A nanobody against an Rrf2 family transcriptional repressor

The target is an Rrf2 family transcriptional regulator, the nitric oxide-sensitive transcriptional repressor from Alphaproteobacteria.

Target sequence: MRLTKFTDYSLRVLMYAAMHEDRLVTIEETAEINAISRAHVKKVVMSLTRQGYLRGQRGRSGGFTLAMHPSQINLGKLIRQTEPDFRLVECLGPDNACALTPVCRLPRMMKRALAAFVAVFDAHTLADAITGKVTL

Starting nanobody (VHH), numbered sequentially and not by an antibody scheme: QVQLVESGGGLVQPGGSLRLSCAASGSTSYLGRMGWYRQAPGEQRESVASMSSIGIIKYADSVKGRFTISRDNAKNTVALQMNSLKPEDTAVYYCHAISYPGGRRYRYWGQGTQVTVSS

Backbone model:
């Protein structure tokens, strides 16, 4: 199972903003430090801003800060917003065409596994993801 | 609204030490980064040291190795231990904090405390 790039990039952007609360950070510097294209970072920043995690400032190319305290950013909620459906196999999707579905127990097992995966993140915030004192 | 109150400023000889303290009160539930800025006469206010609620520390290059910031999240206090003080550290030191009430980011300042390093 693999999280999407969008989820991974969202977490990286939020962690970087949490490290630099004292200033606006740019799309350029965020892309450089994370080795992610500027276009991808821009899409992520726009989405996170729309969802209320970031706040942008007009008049500057791509400047943003956190809009929420890191302890208010629930990771389970974030992952649900950035992962469309968590489709592990065809059987979990709305377009399921598997002929074995009526007699197959895998969809139930997969749903339980996904619920357990997300439940781990429901107990944690962005603040929990950054450990210990770090001098920058 | 957050109120910041500094203490610990004063007159000290070069090479001496001072400890500044700042206490936050009011709507302190979601205080983010807290720290210290300073302003010398005729100069712009500059960042000295700061610490986020999650332990991310920043120092100005001019004070690294001489100043140490510490923070007590439970008491909403931040302290600055200033060792090996130099005349160029003479300034008004301001406590600074960022807070996120209601999904908005706000900056707060204390009234300042004078630090004078003079022989």

Every structure and outcome described here is a computed prediction, and none rests on measurement.

The first mutant changes S to D at position 53, in the binder's CDR2 loop, where serine hydrogen bonds to target H69. When this mutation is modeled, the complex is stabilized, and the mutant becomes the running best. Aspartate keeps the bond to H69, although it brings a negative charge close to target E21. A carboxylate is probably a better partner for the histidine than a neutral hydroxyl, by enough to outweigh the repulsion.

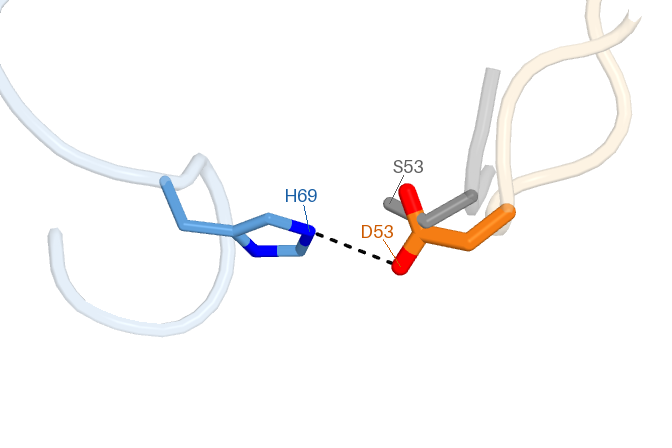
S to D at position 53, with the old side chain in gray, the new one in orange and target H69 in blue. Only one of the repeated predictions is pictured each time, with dashes for its possible hydrogen bonds; the text follows the consensus of the predictions, so the two can differ.

In CDR1, L to E at position 31 replaces a leucine that only grazes target H69. This variant's predicted binding is far weaker than that of the running best, so leucine stays. No reliable placement on the target emerges for the mutant, and the leucine's faint contact does not explain so large a loss.

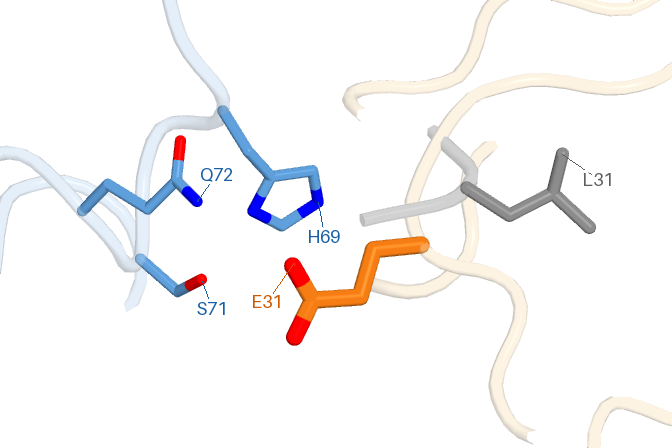
L to E at position 31, with target H69, S71 and Q72.

The neighboring mutation, Y to H at position 30, alters a ring that rests against target H69 and Q72. Computed binding after this change is weaker, and tyrosine is retained. Histidine still lies against Q72 and adds a hydrogen bond to it, but the packing on H69 is gone. The broader tyrosine ring seems to be worth more here than the new polar contact.

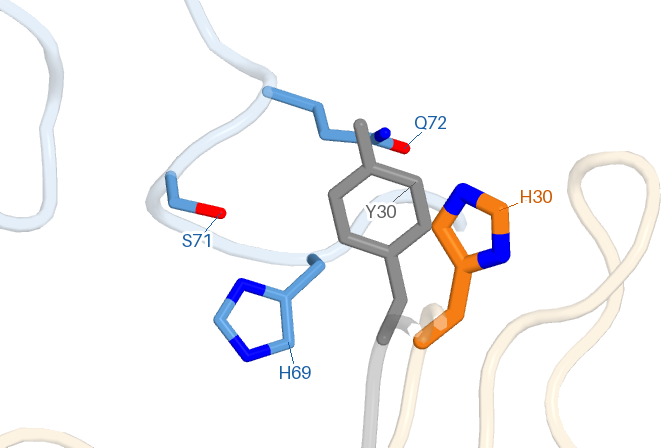
Y to H at position 30, with target H69, S71 and Q72.

Back in CDR2, S to G at position 52 removes a side chain in marginal contact with target E21. Following this mutation, the binder is predicted to bind far more weakly, and the change is dropped. The mutant has no dependable bound structure to inspect. Since serine contributes so little direct contact, its role may be to support the shape of the loop, which glycine would make more flexible.

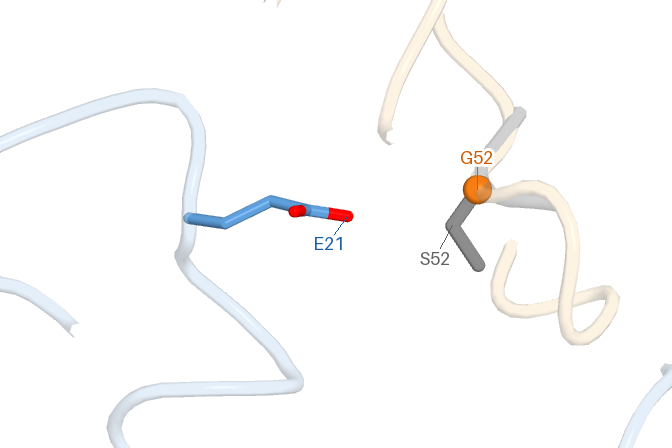
S to G at position 52, with target E21.

G to L at position 55 adds a side chain where the CDR2 backbone hydrogen bonds to the backbone of target V134. In a word, the prediction is worse, so glycine remains. The backbone bond survives and leucine gains contact with target K133, so the contacts alone do not account for the result. Glycine may permit a backbone conformation that leucine adopts only with strain.

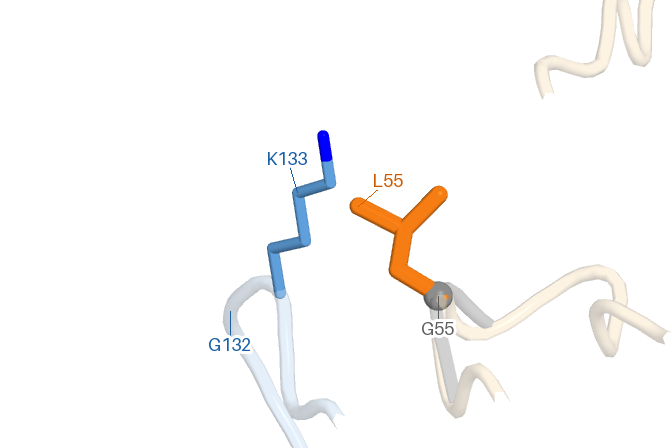
G to L at position 55, with target G132 and K133.

In CDR3, R to W at position 105 replaces an arginine that hydrogen bonds to the backbone of target E21 and leans on target T65. When the tryptophan is modeled, the complex is greatly destabilized, and arginine is kept. No trustworthy binding arrangement is found. A rigid, bulky indole probably cannot reproduce the way a long, flexible arginine lies along one residue while bonding to another.

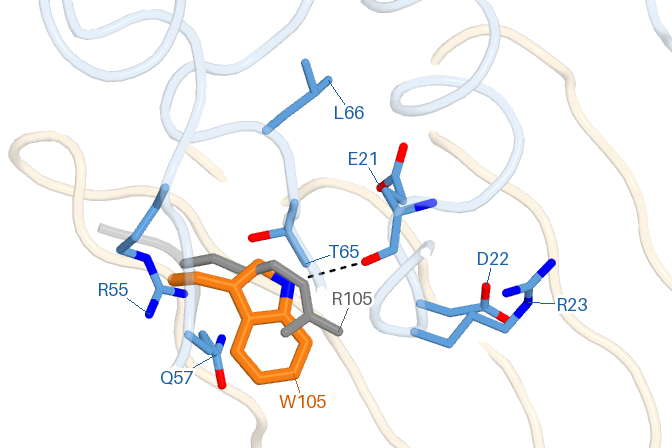
R to W at position 105, with nearby target residues including E21, D22, R23 and T65.

D to G at position 53 removes the aspartate that bonds to target H69 and sits near target E21. This mutant's predicted binding is far weaker than that of the running best, which keeps its aspartate. The bound geometry is too uncertain to read. Both serine and aspartate can bond to the histidine through their side chains, so glycine likely forfeits that anchor and may also loosen the loop. Any relief of charge repulsion evidently fails to compensate.

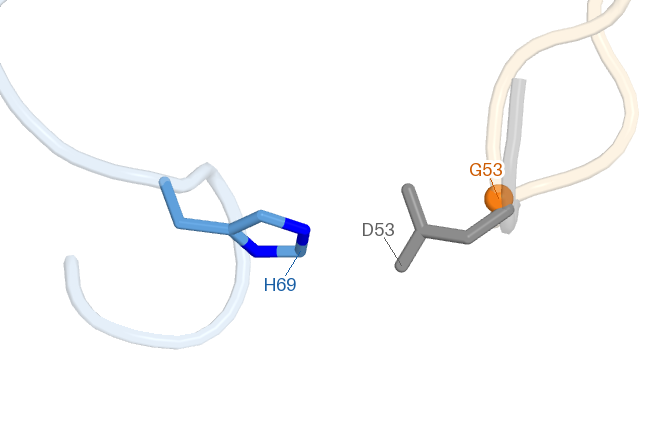
D to G at position 53, with target H69.

R to Q at position 107, in CDR3, exchanges an arginine that hydrogen bonds to the backbone of target D22. Predicted binding after this mutation is stronger, and Q107 joins D53 in the running best. Glutamine makes no lasting contact with the target, but elsewhere binder I56 now packs against target V134. The arginine's bond was apparently dispensable, and releasing it may let the binder settle better on its CDR2 side.

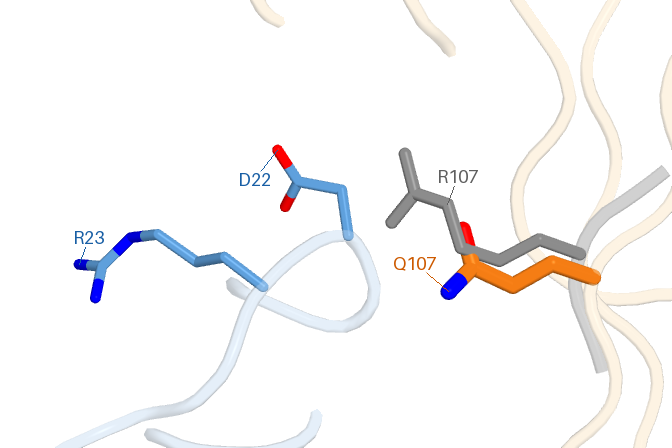
R to Q at position 107, with target D22 and R23.

I to F at position 98 enlarges a CDR3 side chain that sits against target E21 and D22. Following this mutation, the binder is expected to hold the target more weakly, so isoleucine stays. Phenylalanine touches the same residues, but binder K58 loses a hydrogen bond to the backbone of target M19. The larger ring may shift this stretch of the interface without gaining a new partner.

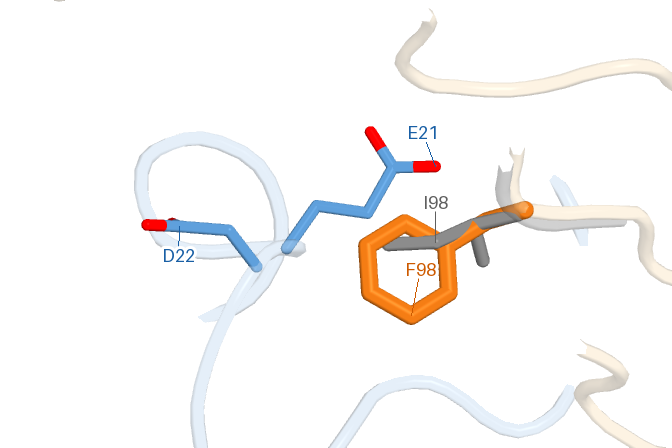
I to F at position 98, with target E21 and D22.

K to V at position 58 shortens a CDR2 side chain and removes its charge. The lysine forms a salt bridge with target D22, hydrogen bonds to target H20 and the M19 backbone, and packs against target H20, D22 and L136, with the like charge of target R23 nearby. In brief, the prediction is far worse, and lysine is retained. The mutant cannot be placed on the target with confidence. Valine has neither the reach nor the amino group for those polar contacts, which probably matter much more than any repulsion from R23.

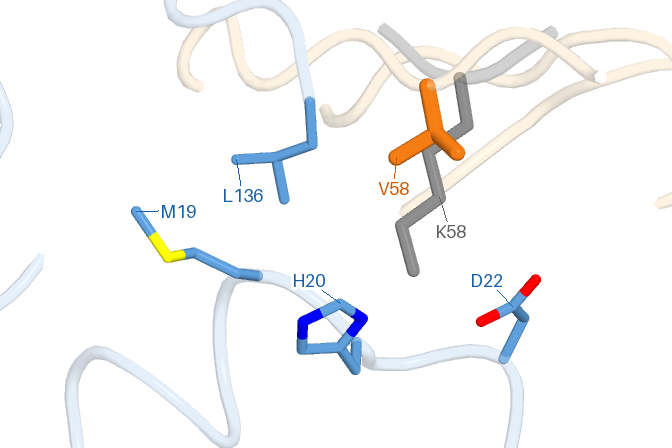
K to V at position 58, with target M19, H20, D22 and L136.

I to L at position 54 moves the branch point of a CDR2 side chain that, in the running best, touches target I130. When leucine is modeled, the complex is stabilized, and L54 is carried forward with D53 and Q107. Leucine contacts target P70 and A127 as well as I130, and its backbone hydrogen bonds to that of target G132. As the two isomers are the same size, the gain likely comes from shape: branching farther from the backbone seems to suit this hydrophobic patch and lets the main chains meet.

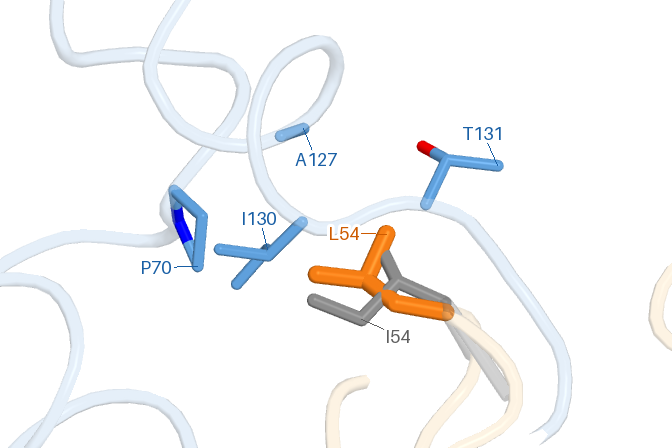
I to L at position 54, with target P70, A127, I130 and T131.

G to D at position 102 puts a charge on a CDR3 residue that has no persistent contact with the target. This variant's computed binding is about on par with that of the running best, and the mutation is not adopted. Aspartate finds no steady partner either, which suggests that the position lies outside the interface.

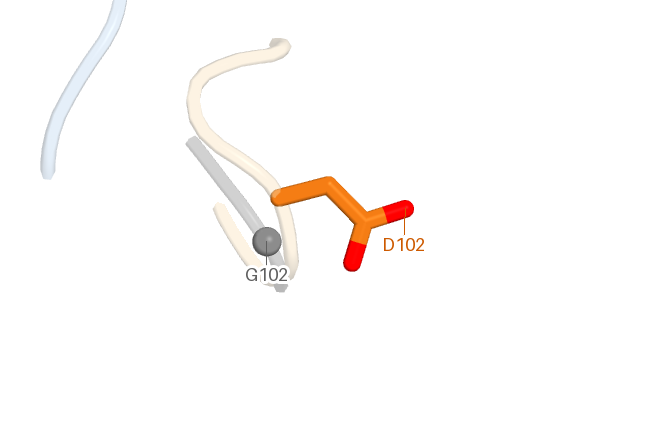
G to D at position 102, with no target residue near enough to be drawn.

L to V at position 54 trims the leucine that contacts target P70, A127 and I130 and makes a backbone bond to target G132. Modeled binding after this mutation is weaker, so leucine remains. Valine keeps A127 and I130 but loses P70 and the G132 bond. Elsewhere, binder L31 gains a backbone hydrogen bond to target H69, while binder Y30 comes away from that histidine and binder R33 loses its backbone bond to target E21. Valine, like isoleucine, branches next to the backbone, and both seem to fit this patch less well than leucine.

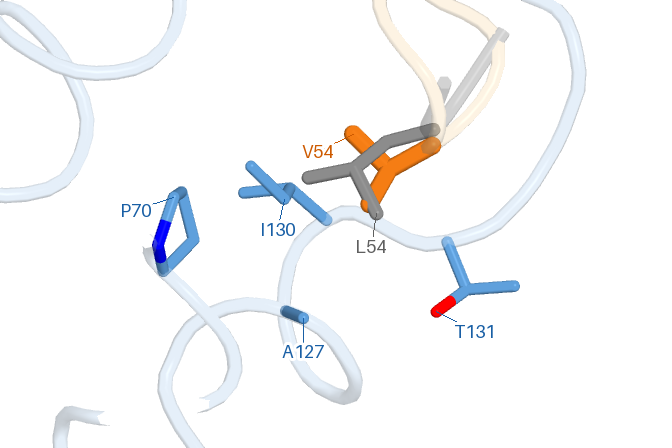
L to V at position 54, with target P70, A127, I130 and T131.

S to R at position 99 replaces a CDR3 serine that does not steadily engage the target. Following this mutation, the binder is predicted to bind about as strongly as before, and the running best is unchanged. Even the long arginine forms no stable contact, so the side chain probably points away from the target.

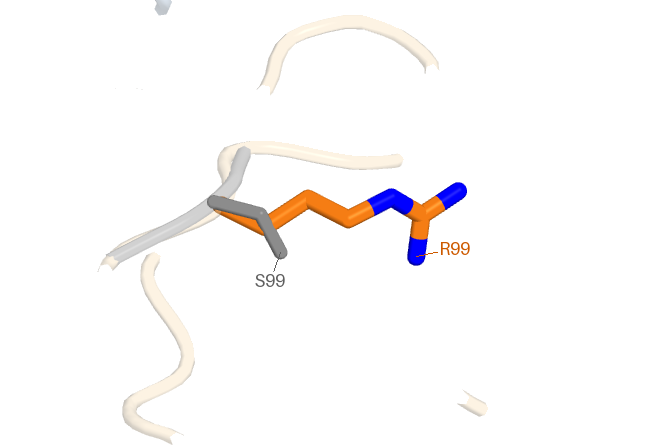
S to R at position 99, with no target residue close enough to show.

I to T at position 98 puts a smaller, polar residue in place of the isoleucine lying against target E21 and D22. Summed up, the prediction is far worse, and isoleucine is kept. Threonine has no sustained contact with the target. Binder R33 gains a salt bridge with target E21 but loses its bond to the target M19 backbone, and binder Y30 separates from target H69 and Q72. Taken with the phenylalanine mutant, this suggests that a medium-sized aliphatic side chain here seats the surrounding loops.

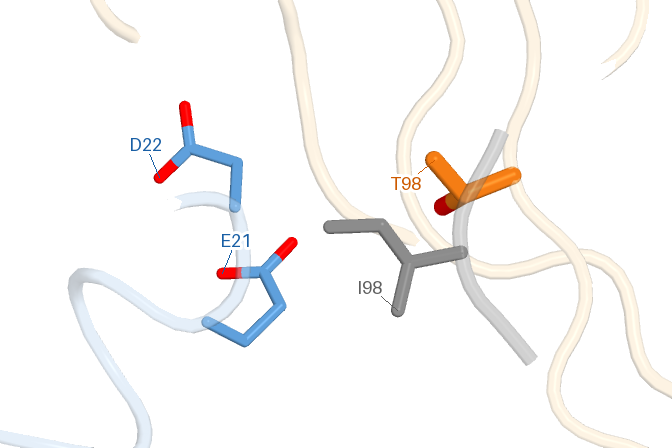
I to T at position 98, with target E21 and D22.

The best design overall carries S to D at position 53, I to L at position 54 and R to Q at position 107. It is predicted to bind far better than the starting nanobody, and its interface is modeled with confidence.

Final sequence: QVQLVESGGGLVQPGGSLRLSCAASGSTSYLGRMGWYRQAPGEQRESVASMSDLGIIKYADSVKGRFTISRDNAKNTVALQMNSLKPEDTAVYYCHAISYPGGRRYQYWGQGTQVTVSS

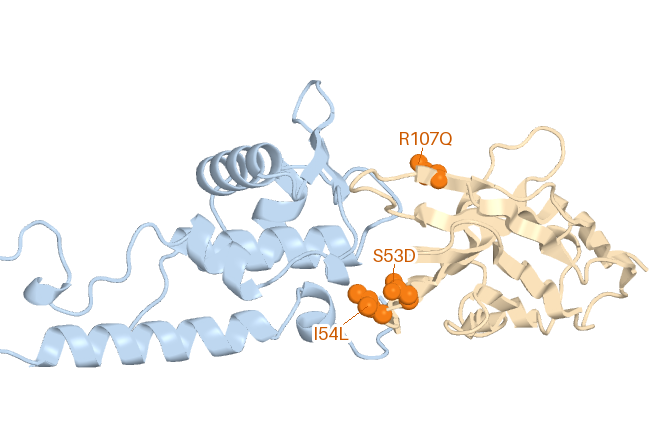
The whole final complex, with the target in pale blue, the binder in pale orange and the side chains that differ from the start as orange spheres.

Against this target, the predictions favor a CDR2 whose backbone, at positions 54, 55 and 57, pairs with that of target G132, V134 and L136. Within that loop they favor aspartate at 53 for target H69, leucine at 54 for the hydrophobic patch of target P70, A127 and I130, and lysine at 58 for target H20 and D22. In the other loops they favor tyrosine at 30 against target H69 and Q72, isoleucine at 98 against target E21 and D22, and arginine at 105 reaching the target E21 backbone. Binder R33, I56, I57, Y59 and Y100 also line the modeled interface, though no mutant tests them. Glutamine is preferred to arginine at 107, while the charges tried at 99 and 102 make little difference.

The predictions disfavor glycine at binder positions 52 and 53, leucine in place of glycine at 55, and side chains that branch next to the backbone at 54. They also count against histidine at 30, glutamate at 31, valine at 58, tryptophan at 105, and either a large ring or a small polar group at 98.